Substitutions in a minibinder against phosphoenolpyruvate–glycerone phosphotransferase

The target was phosphoenolpyruvate–glycerone phosphotransferase from Bacillales.

Target sequence: MAGNQVAILLISHVETLAEGARELLQQANPEVGVYACGGLDGGEIGTSVDRIEAIVKEIDPEDAILIFYDIGSAKMNAEMVQEMYEGRNIAICNAPLIEGGYVATVTAGLGTSSLAKVKREAEEGYSKEG

Starting minibinder sequence: SAQERLERRFHREFLMMAIAVNDEGNARGWTIEQKREIAAAGVRRLAREMPGITDAEVAEYLRKAEQYAV

Folding the sequences together gives this model.
């Protein structure tokens, strides 16, 4: 059972929005790792590849990561992190951060759900790209 | 495969360029439209420098440039 869990990583331009979302989603299942990344140093609005990478390093290296984002440049930075961690099981979910993140957190807590399954479940009802 | 490596290289170069455009634009107060135009020019330049990138891929990355300028 150790390893192959799906961690949920929430990226927002606003630090307190990311943390609030994390707290909300964590209540859906305490067994699922839910992480937040948002804002810049000093509390400024924005996203940073370096700050996202710092969180990725805290996540169990055996776990897959499903990333949710708020708007465009957050996705760009998430994609850069994917490139930096080639070989790590990281996917970016296009579903809305709260509704999709909630579905993903619930799904990640059910048995041995794969990253692909968790992402698909979150996106089926809420995809922003579709 | 060689095509997959080319596409991955193009993706990486695109991301580096788009991030740089956003950072410079934010520092200088560029509008979203200005950032989009500069990033789009960057996509076209990268495609010219990397023979083998298809028109469909260029169109995809022009859409990404527009999305990521926000």

However plausible, all structures and binding effects described here were computed, not measured.

(1) The binder substitution p.Asn22Lys replaced a helix 1 asparagine that rested against target Met76. This variant was predicted to bind worse than the starting design, which remained the incumbent. No reliable binding arrangement emerged, so a poor fit of the long, charged lysine beside methionine could only be conjectured.

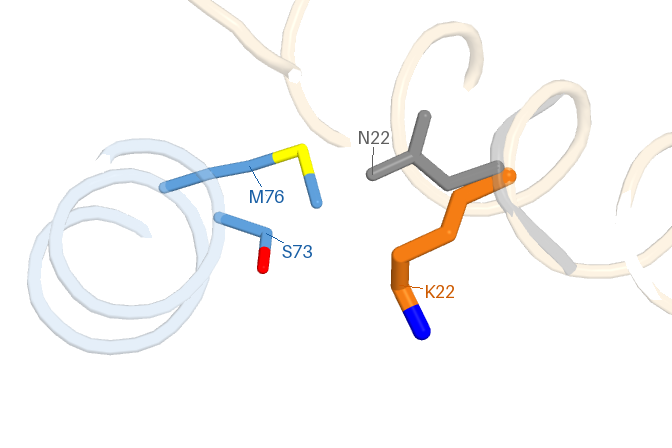
Binder p.Asn22Lys laid onto the earlier design's pose, with the old side chain gray, the new one orange, and target Ser73 and Met76 blue. These views use one predicted model apiece and draw its polar contacts as dashes; the text goes by what most predictions agree on, which may be fewer bonds.

(2) In helix 3, p.Gln67Glu changed a glutamine that grazed target Gly72. With this substitution, the complex was expected to be far more stable, and the variant became the incumbent. The glutamate only brushed target Gly72, Ser73 and Lys75, while binder Arg12 lost its salt bridge to target Glu83 and binder Val70 its backbone hydrogen bond to target Ser73. Attraction to Lys75 may have helped, but the contacts did not explain so large a gain.

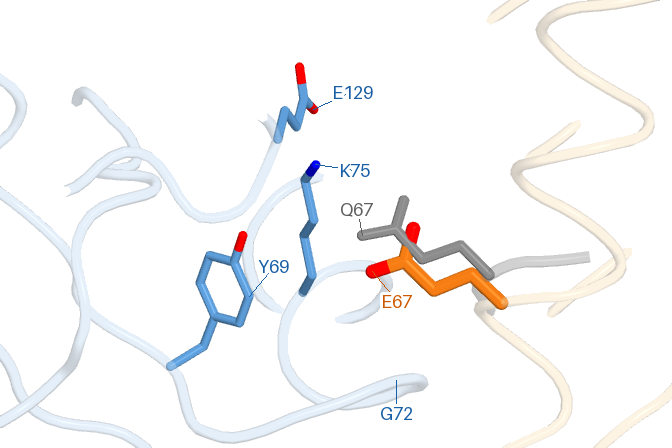
Binder p.Gln67Glu with target Tyr69, Gly72, Lys75 and Glu129.

(3) The p.Ile19Leu variant altered a helix 1 isoleucine lying against target Met76 and Met80. The computed verdict was weaker binding, and the incumbent stood. Leucine kept only Met76, and binder His11 exchanged packing against target Glu83 for a hydrogen bond to target Glu79. Since the two side chains are isomers, the position of the branch probably mattered.

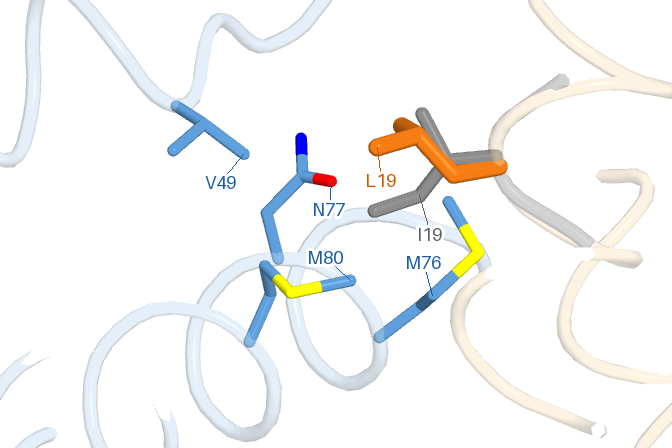
Binder p.Ile19Leu with target Val49, Met76, Asn77 and Met80.

(4) Also in helix 1, p.Ala18Tyr replaced an alanine in marginal contact with target Met76. When tyrosine was introduced, predicted affinity fell sharply. The binder could not be placed with confidence, perhaps because there was no room for an aromatic ring so close to Met76.

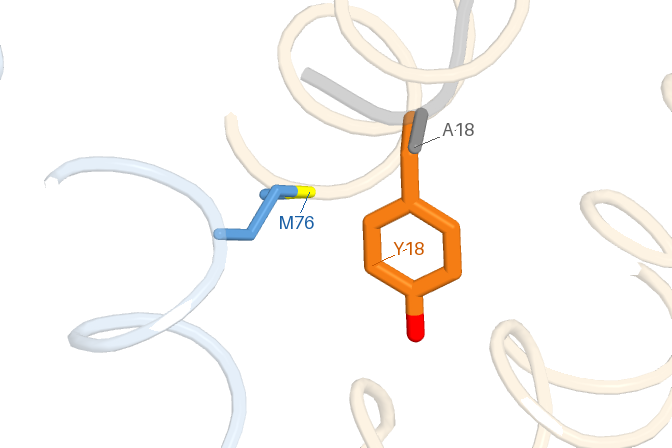
Binder p.Ala18Tyr with target Met76.

(5) The substitution p.Tyr68Arg removed a helix 3 tyrosine that lay against target Lys75, Met76 and Glu79 and hydrogen-bonded to Glu79. For this variant, the modelled interface bound far worse. No dependable complex was obtained. Although arginine can pair with glutamate, its flexible chain apparently could not stand in for the ring.

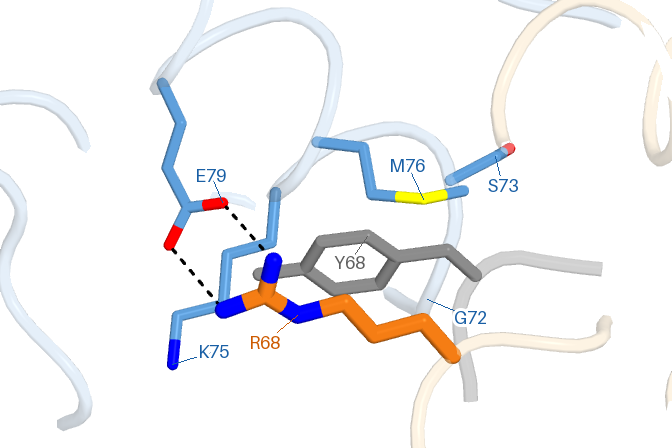
Binder p.Tyr68Arg with target Gly72, Ser73, Lys75, Met76 and Glu79.

(6) In p.Tyr68Lys, the same tyrosine, bridging target Lys75, Met76 and Glu79, became lysine. Once the binder acquired it, the complex was expected to be much less stable. Its geometry was again uncertain, but the result suggested that a positive charge near Glu79 was no compensation for the tyrosine's packing and hydrogen bond.

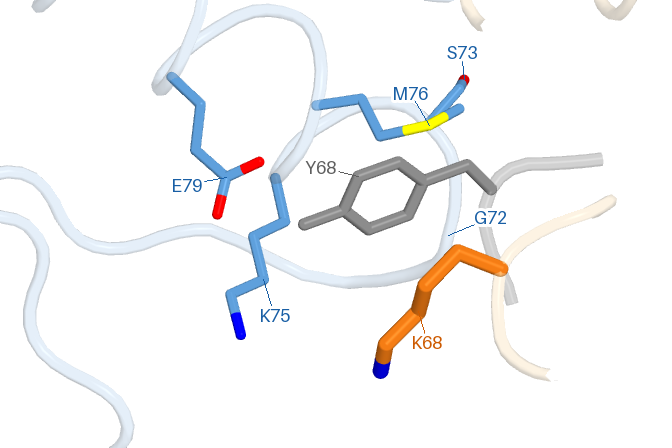
Binder p.Tyr68Lys with target Gly72, Ser73, Lys75, Met76 and Glu79.

(7) The p.Ile19Val variant shortened the isoleucine that contacted target Met76 and Met80. The computed verdict was improved binding, making this the incumbent. Valine retained both methionines and added target Val49. Binder Ala18 and Asn22 settled against Met76, and Asn22 hydrogen-bonded to the backbone of target Thr47, although binder His11 lost its packing with target Glu83 and binder Lys64 its salt bridge to target Glu79. Valine, smaller than isoleucine but unlike leucine still β-branched, plausibly let helix 1 sit closer.

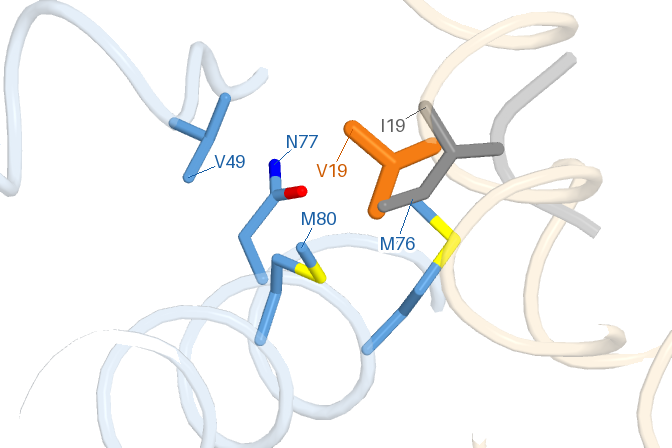
Binder p.Ile19Val with target Val49, Met76, Asn77 and Met80.

(8) Further along helix 1, p.Asn26His replaced an asparagine touching target Leu40. With histidine in place, predicted affinity fell below the incumbent's. Histidine kept Leu40 and hydrogen-bonded to target Glu44, but binder Asn22 lost its bond to the target Thr47 backbone. The new bond seemingly did not repay the disturbance nearby.

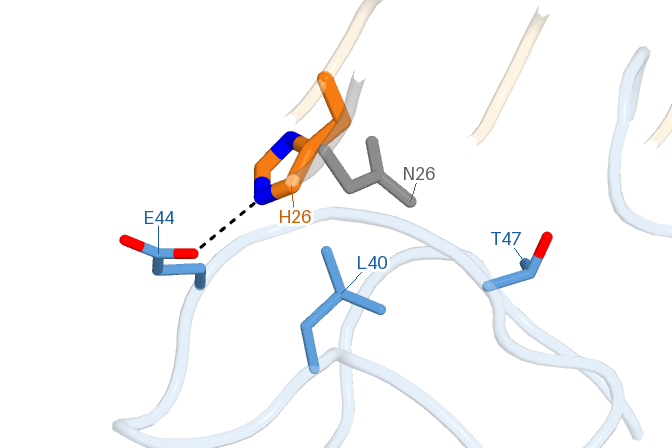
Binder p.Asn26His with target Leu40, Glu44 and Thr47.

(9) The substitution p.Ala18Gly removed a methyl group that by now rested against target Met76. This variant was predicted to bind better and became the incumbent. Glycine scarcely reached Met76, and no new contact accounted for the gain. Glycine usually destabilizes helices, but here it may have relieved crowding, consistent with the tyrosine result at this position.

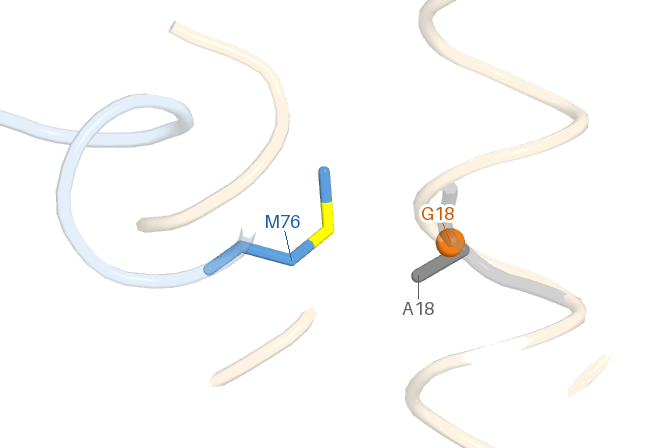
Binder p.Ala18Gly with target Met76.

(10) In p.Tyr68Gln, an amide replaced the ring that contacted target Lys75, Met76 and Glu79. The resulting complex was expected to be far less stable. Glutamine kept Met76 and made a backbone-to-backbone hydrogen bond with target Ser73. Binder Leu15 gained contact with Met76, while binder His11 lost its hydrogen bond to Glu79. The reduced hold on Lys75 and Glu79 probably outweighed the additions.

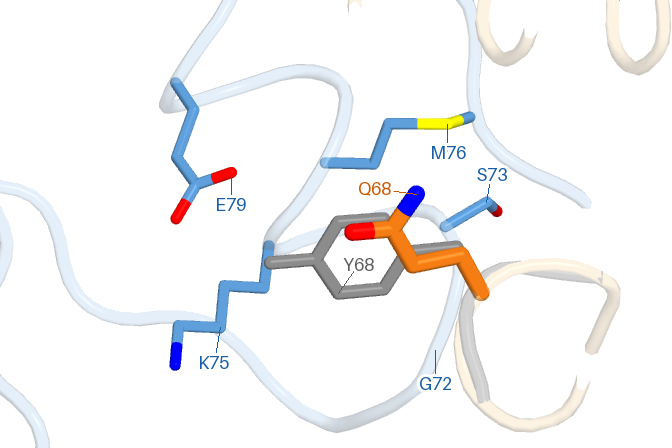
Binder p.Tyr68Gln with target Gly72, Ser73, Lys75, Met76 and Glu79.

(11) In the binder's terminal loop, p.Val70Phe changed a valine that touched target Ile71 and formed backbone hydrogen bonds to target His13 and Ser73. The computed verdict was weaker binding. Phenylalanine preserved all these interactions and added packing against His13, so the contacts left the decline unexplained.

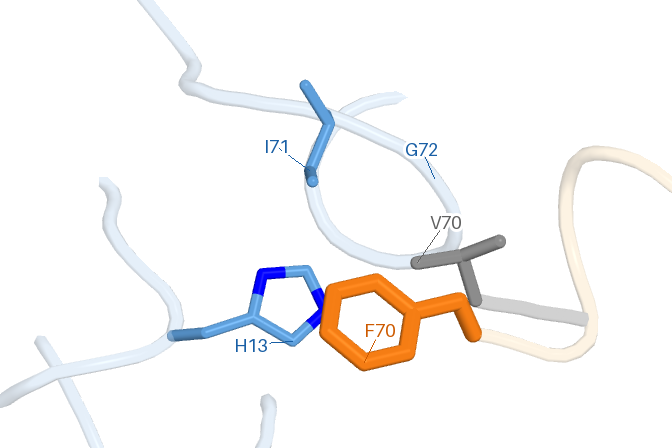
Binder p.Val70Phe with target His13, Ile71 and Gly72.

(12) The p.Tyr68Ile variant placed an aliphatic side chain where tyrosine had met target Lys75, Met76 and Glu79. When it was introduced, predicted affinity dropped steeply. Isoleucine reached only Met76, and binder Leu15 lost contact with target Met80. Hydrophobicity alone seemed insufficient without tyrosine's length and hydroxyl group.

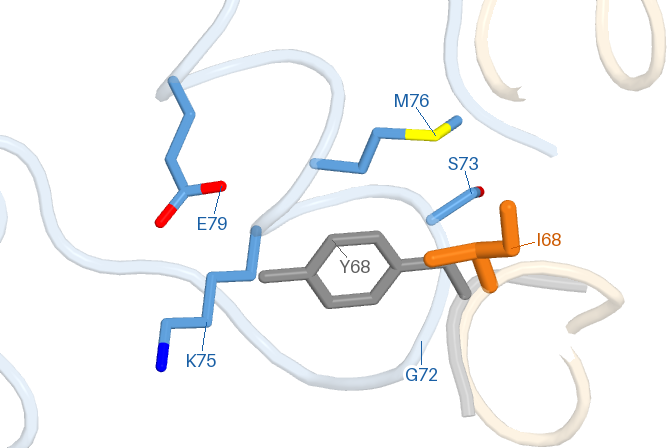
Binder p.Tyr68Ile with target Gly72, Ser73, Lys75, Met76 and Glu79.

(13) In helix 1, p.Arg12His replaced an arginine that only skimmed target Glu83. For this variant, the modelled interface bound worse. Histidine hydrogen-bonded to Glu83, and binder Leu15 also gained contact with that residue. These additions did not explain the result, though removing a positive charge near an acidic surface may have contributed.

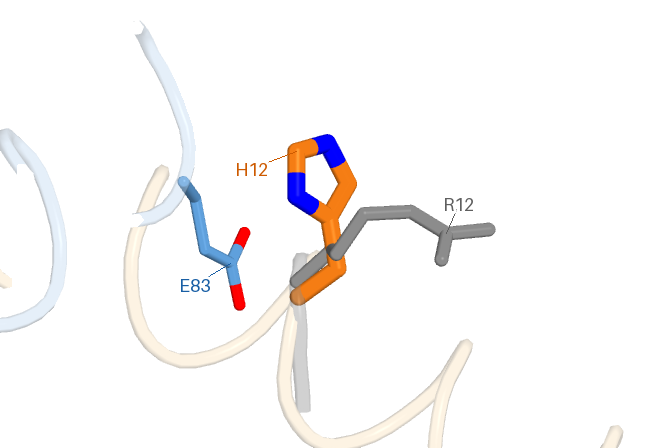
Binder p.Arg12His with target Glu83.

(14) The substitution p.Asn26Arg changed an asparagine that, in the incumbent, touched target Leu40 and hydrogen-bonded to the target Thr47 backbone. With arginine, the complex was expected to be less stable. The Leu40 contact survived, but binder residues 22 and 26 both lost their bonds to Thr47. Binder His11 also lost its bond to target Glu79, and binder Lys64 approached the like-charged target Lys75. As with histidine, a larger residue here appeared to disturb bonding to the target backbone.

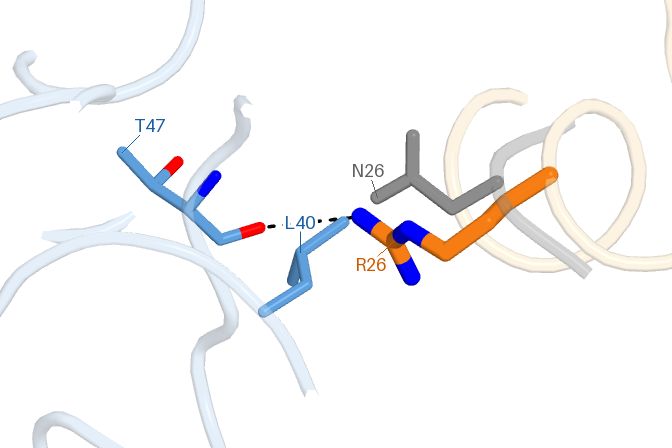
Binder p.Asn26Arg with target Leu40 and Thr47.

(15) In p.Tyr68Asp, a short acidic residue replaced the tyrosine spanning target Lys75, Met76 and Glu79. The computed verdict was much weaker binding. Aspartate touched Met76, and its backbone bonded to that of target Ser73. Binder Lys64 gained a salt bridge to Glu79 as binder His11 lost its hydrogen bond there. Since neutral and basic replacements had also fared badly, the missing tyrosine was a likelier cause than the added charge.

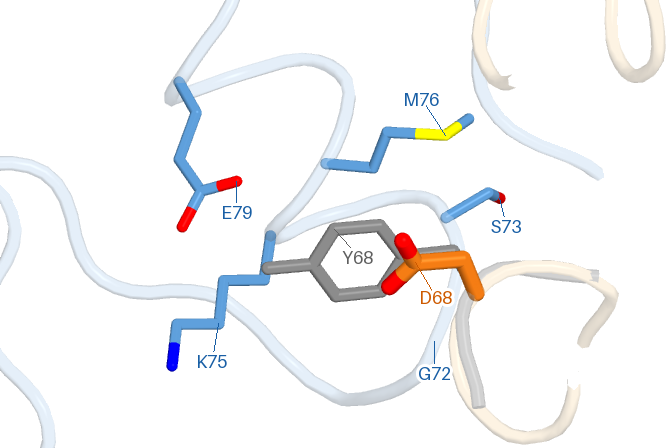
Binder p.Tyr68Asp with target Gly72, Ser73, Lys75, Met76 and Glu79.

(16) The p.Asn22Tyr variant replaced the asparagine that lay against target Met76 and bonded to the target Thr47 backbone. With tyrosine in place, predicted affinity fell greatly. The ring kept Met76, but the Thr47 bond disappeared. Binder Asn26 also lost target Leu40 and Thr47, and binder His11 lost its bond to target Glu79. Together with the lysine result, this suggested that the site required a compact polar residue.

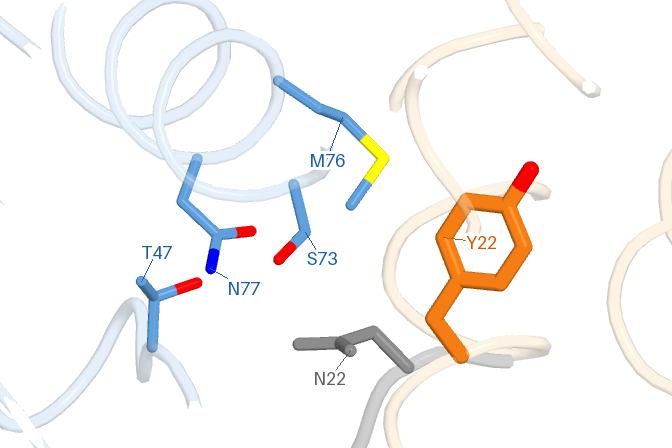
Binder p.Asn22Tyr with target Thr47, Ser73, Met76 and Asn77.

The best design overall was p.Ala18Gly+p.Ile19Val+p.Gln67Glu. It was predicted to bind far better than the starting design, and its interface was modelled with confidence.

Final sequence: SAQERLERRFHREFLMMGVAVNDEGNARGWTIEQKREIAAAGVRRLAREMPGITDAEVAEYLRKAEEYAV

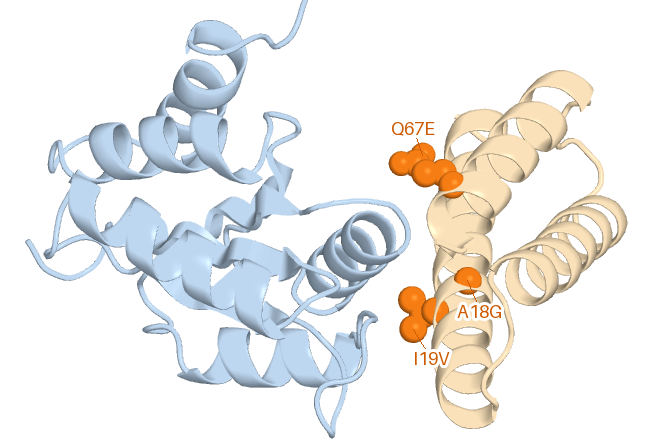
The whole final complex, with the target pale blue, the binder pale orange, and side chains differing from the start as orange spheres.

Taken together, the predictions favored a binder that covered target Val49, Met76 and Met80 with hydrophobic residues from helix 1, namely Leu15, Met16 and Val19. Small side chains suited the center of this face: valine was preferred to isoleucine or leucine at position 19, and glycine to alanine or tyrosine at 18. Beside it, the short amides of binder Asn22 and Asn26 bonded to the target Thr47 backbone. In helix 3, the predictions favored glutamate at 67 and, strongly, tyrosine at 68, which combined packing across target Lys75, Met76 and Glu79 with a hydrogen bond to Glu79. Binder His11 also bonded to Glu79, while binder Val70 held target His13 and Ser73 through its backbone and touched target Ile71. The roles of binder His11, Leu15 and Met16 rested on modelled contacts alone, as none was varied.

The predictions disfavored every tested replacement of binder Tyr68, larger side chains at binder positions 18, 22, 26 and 70, and histidine in place of binder Arg12. Added contacts were not enough in themselves, since several variants gained a hydrogen bond or extra packing and were still predicted to bind worse.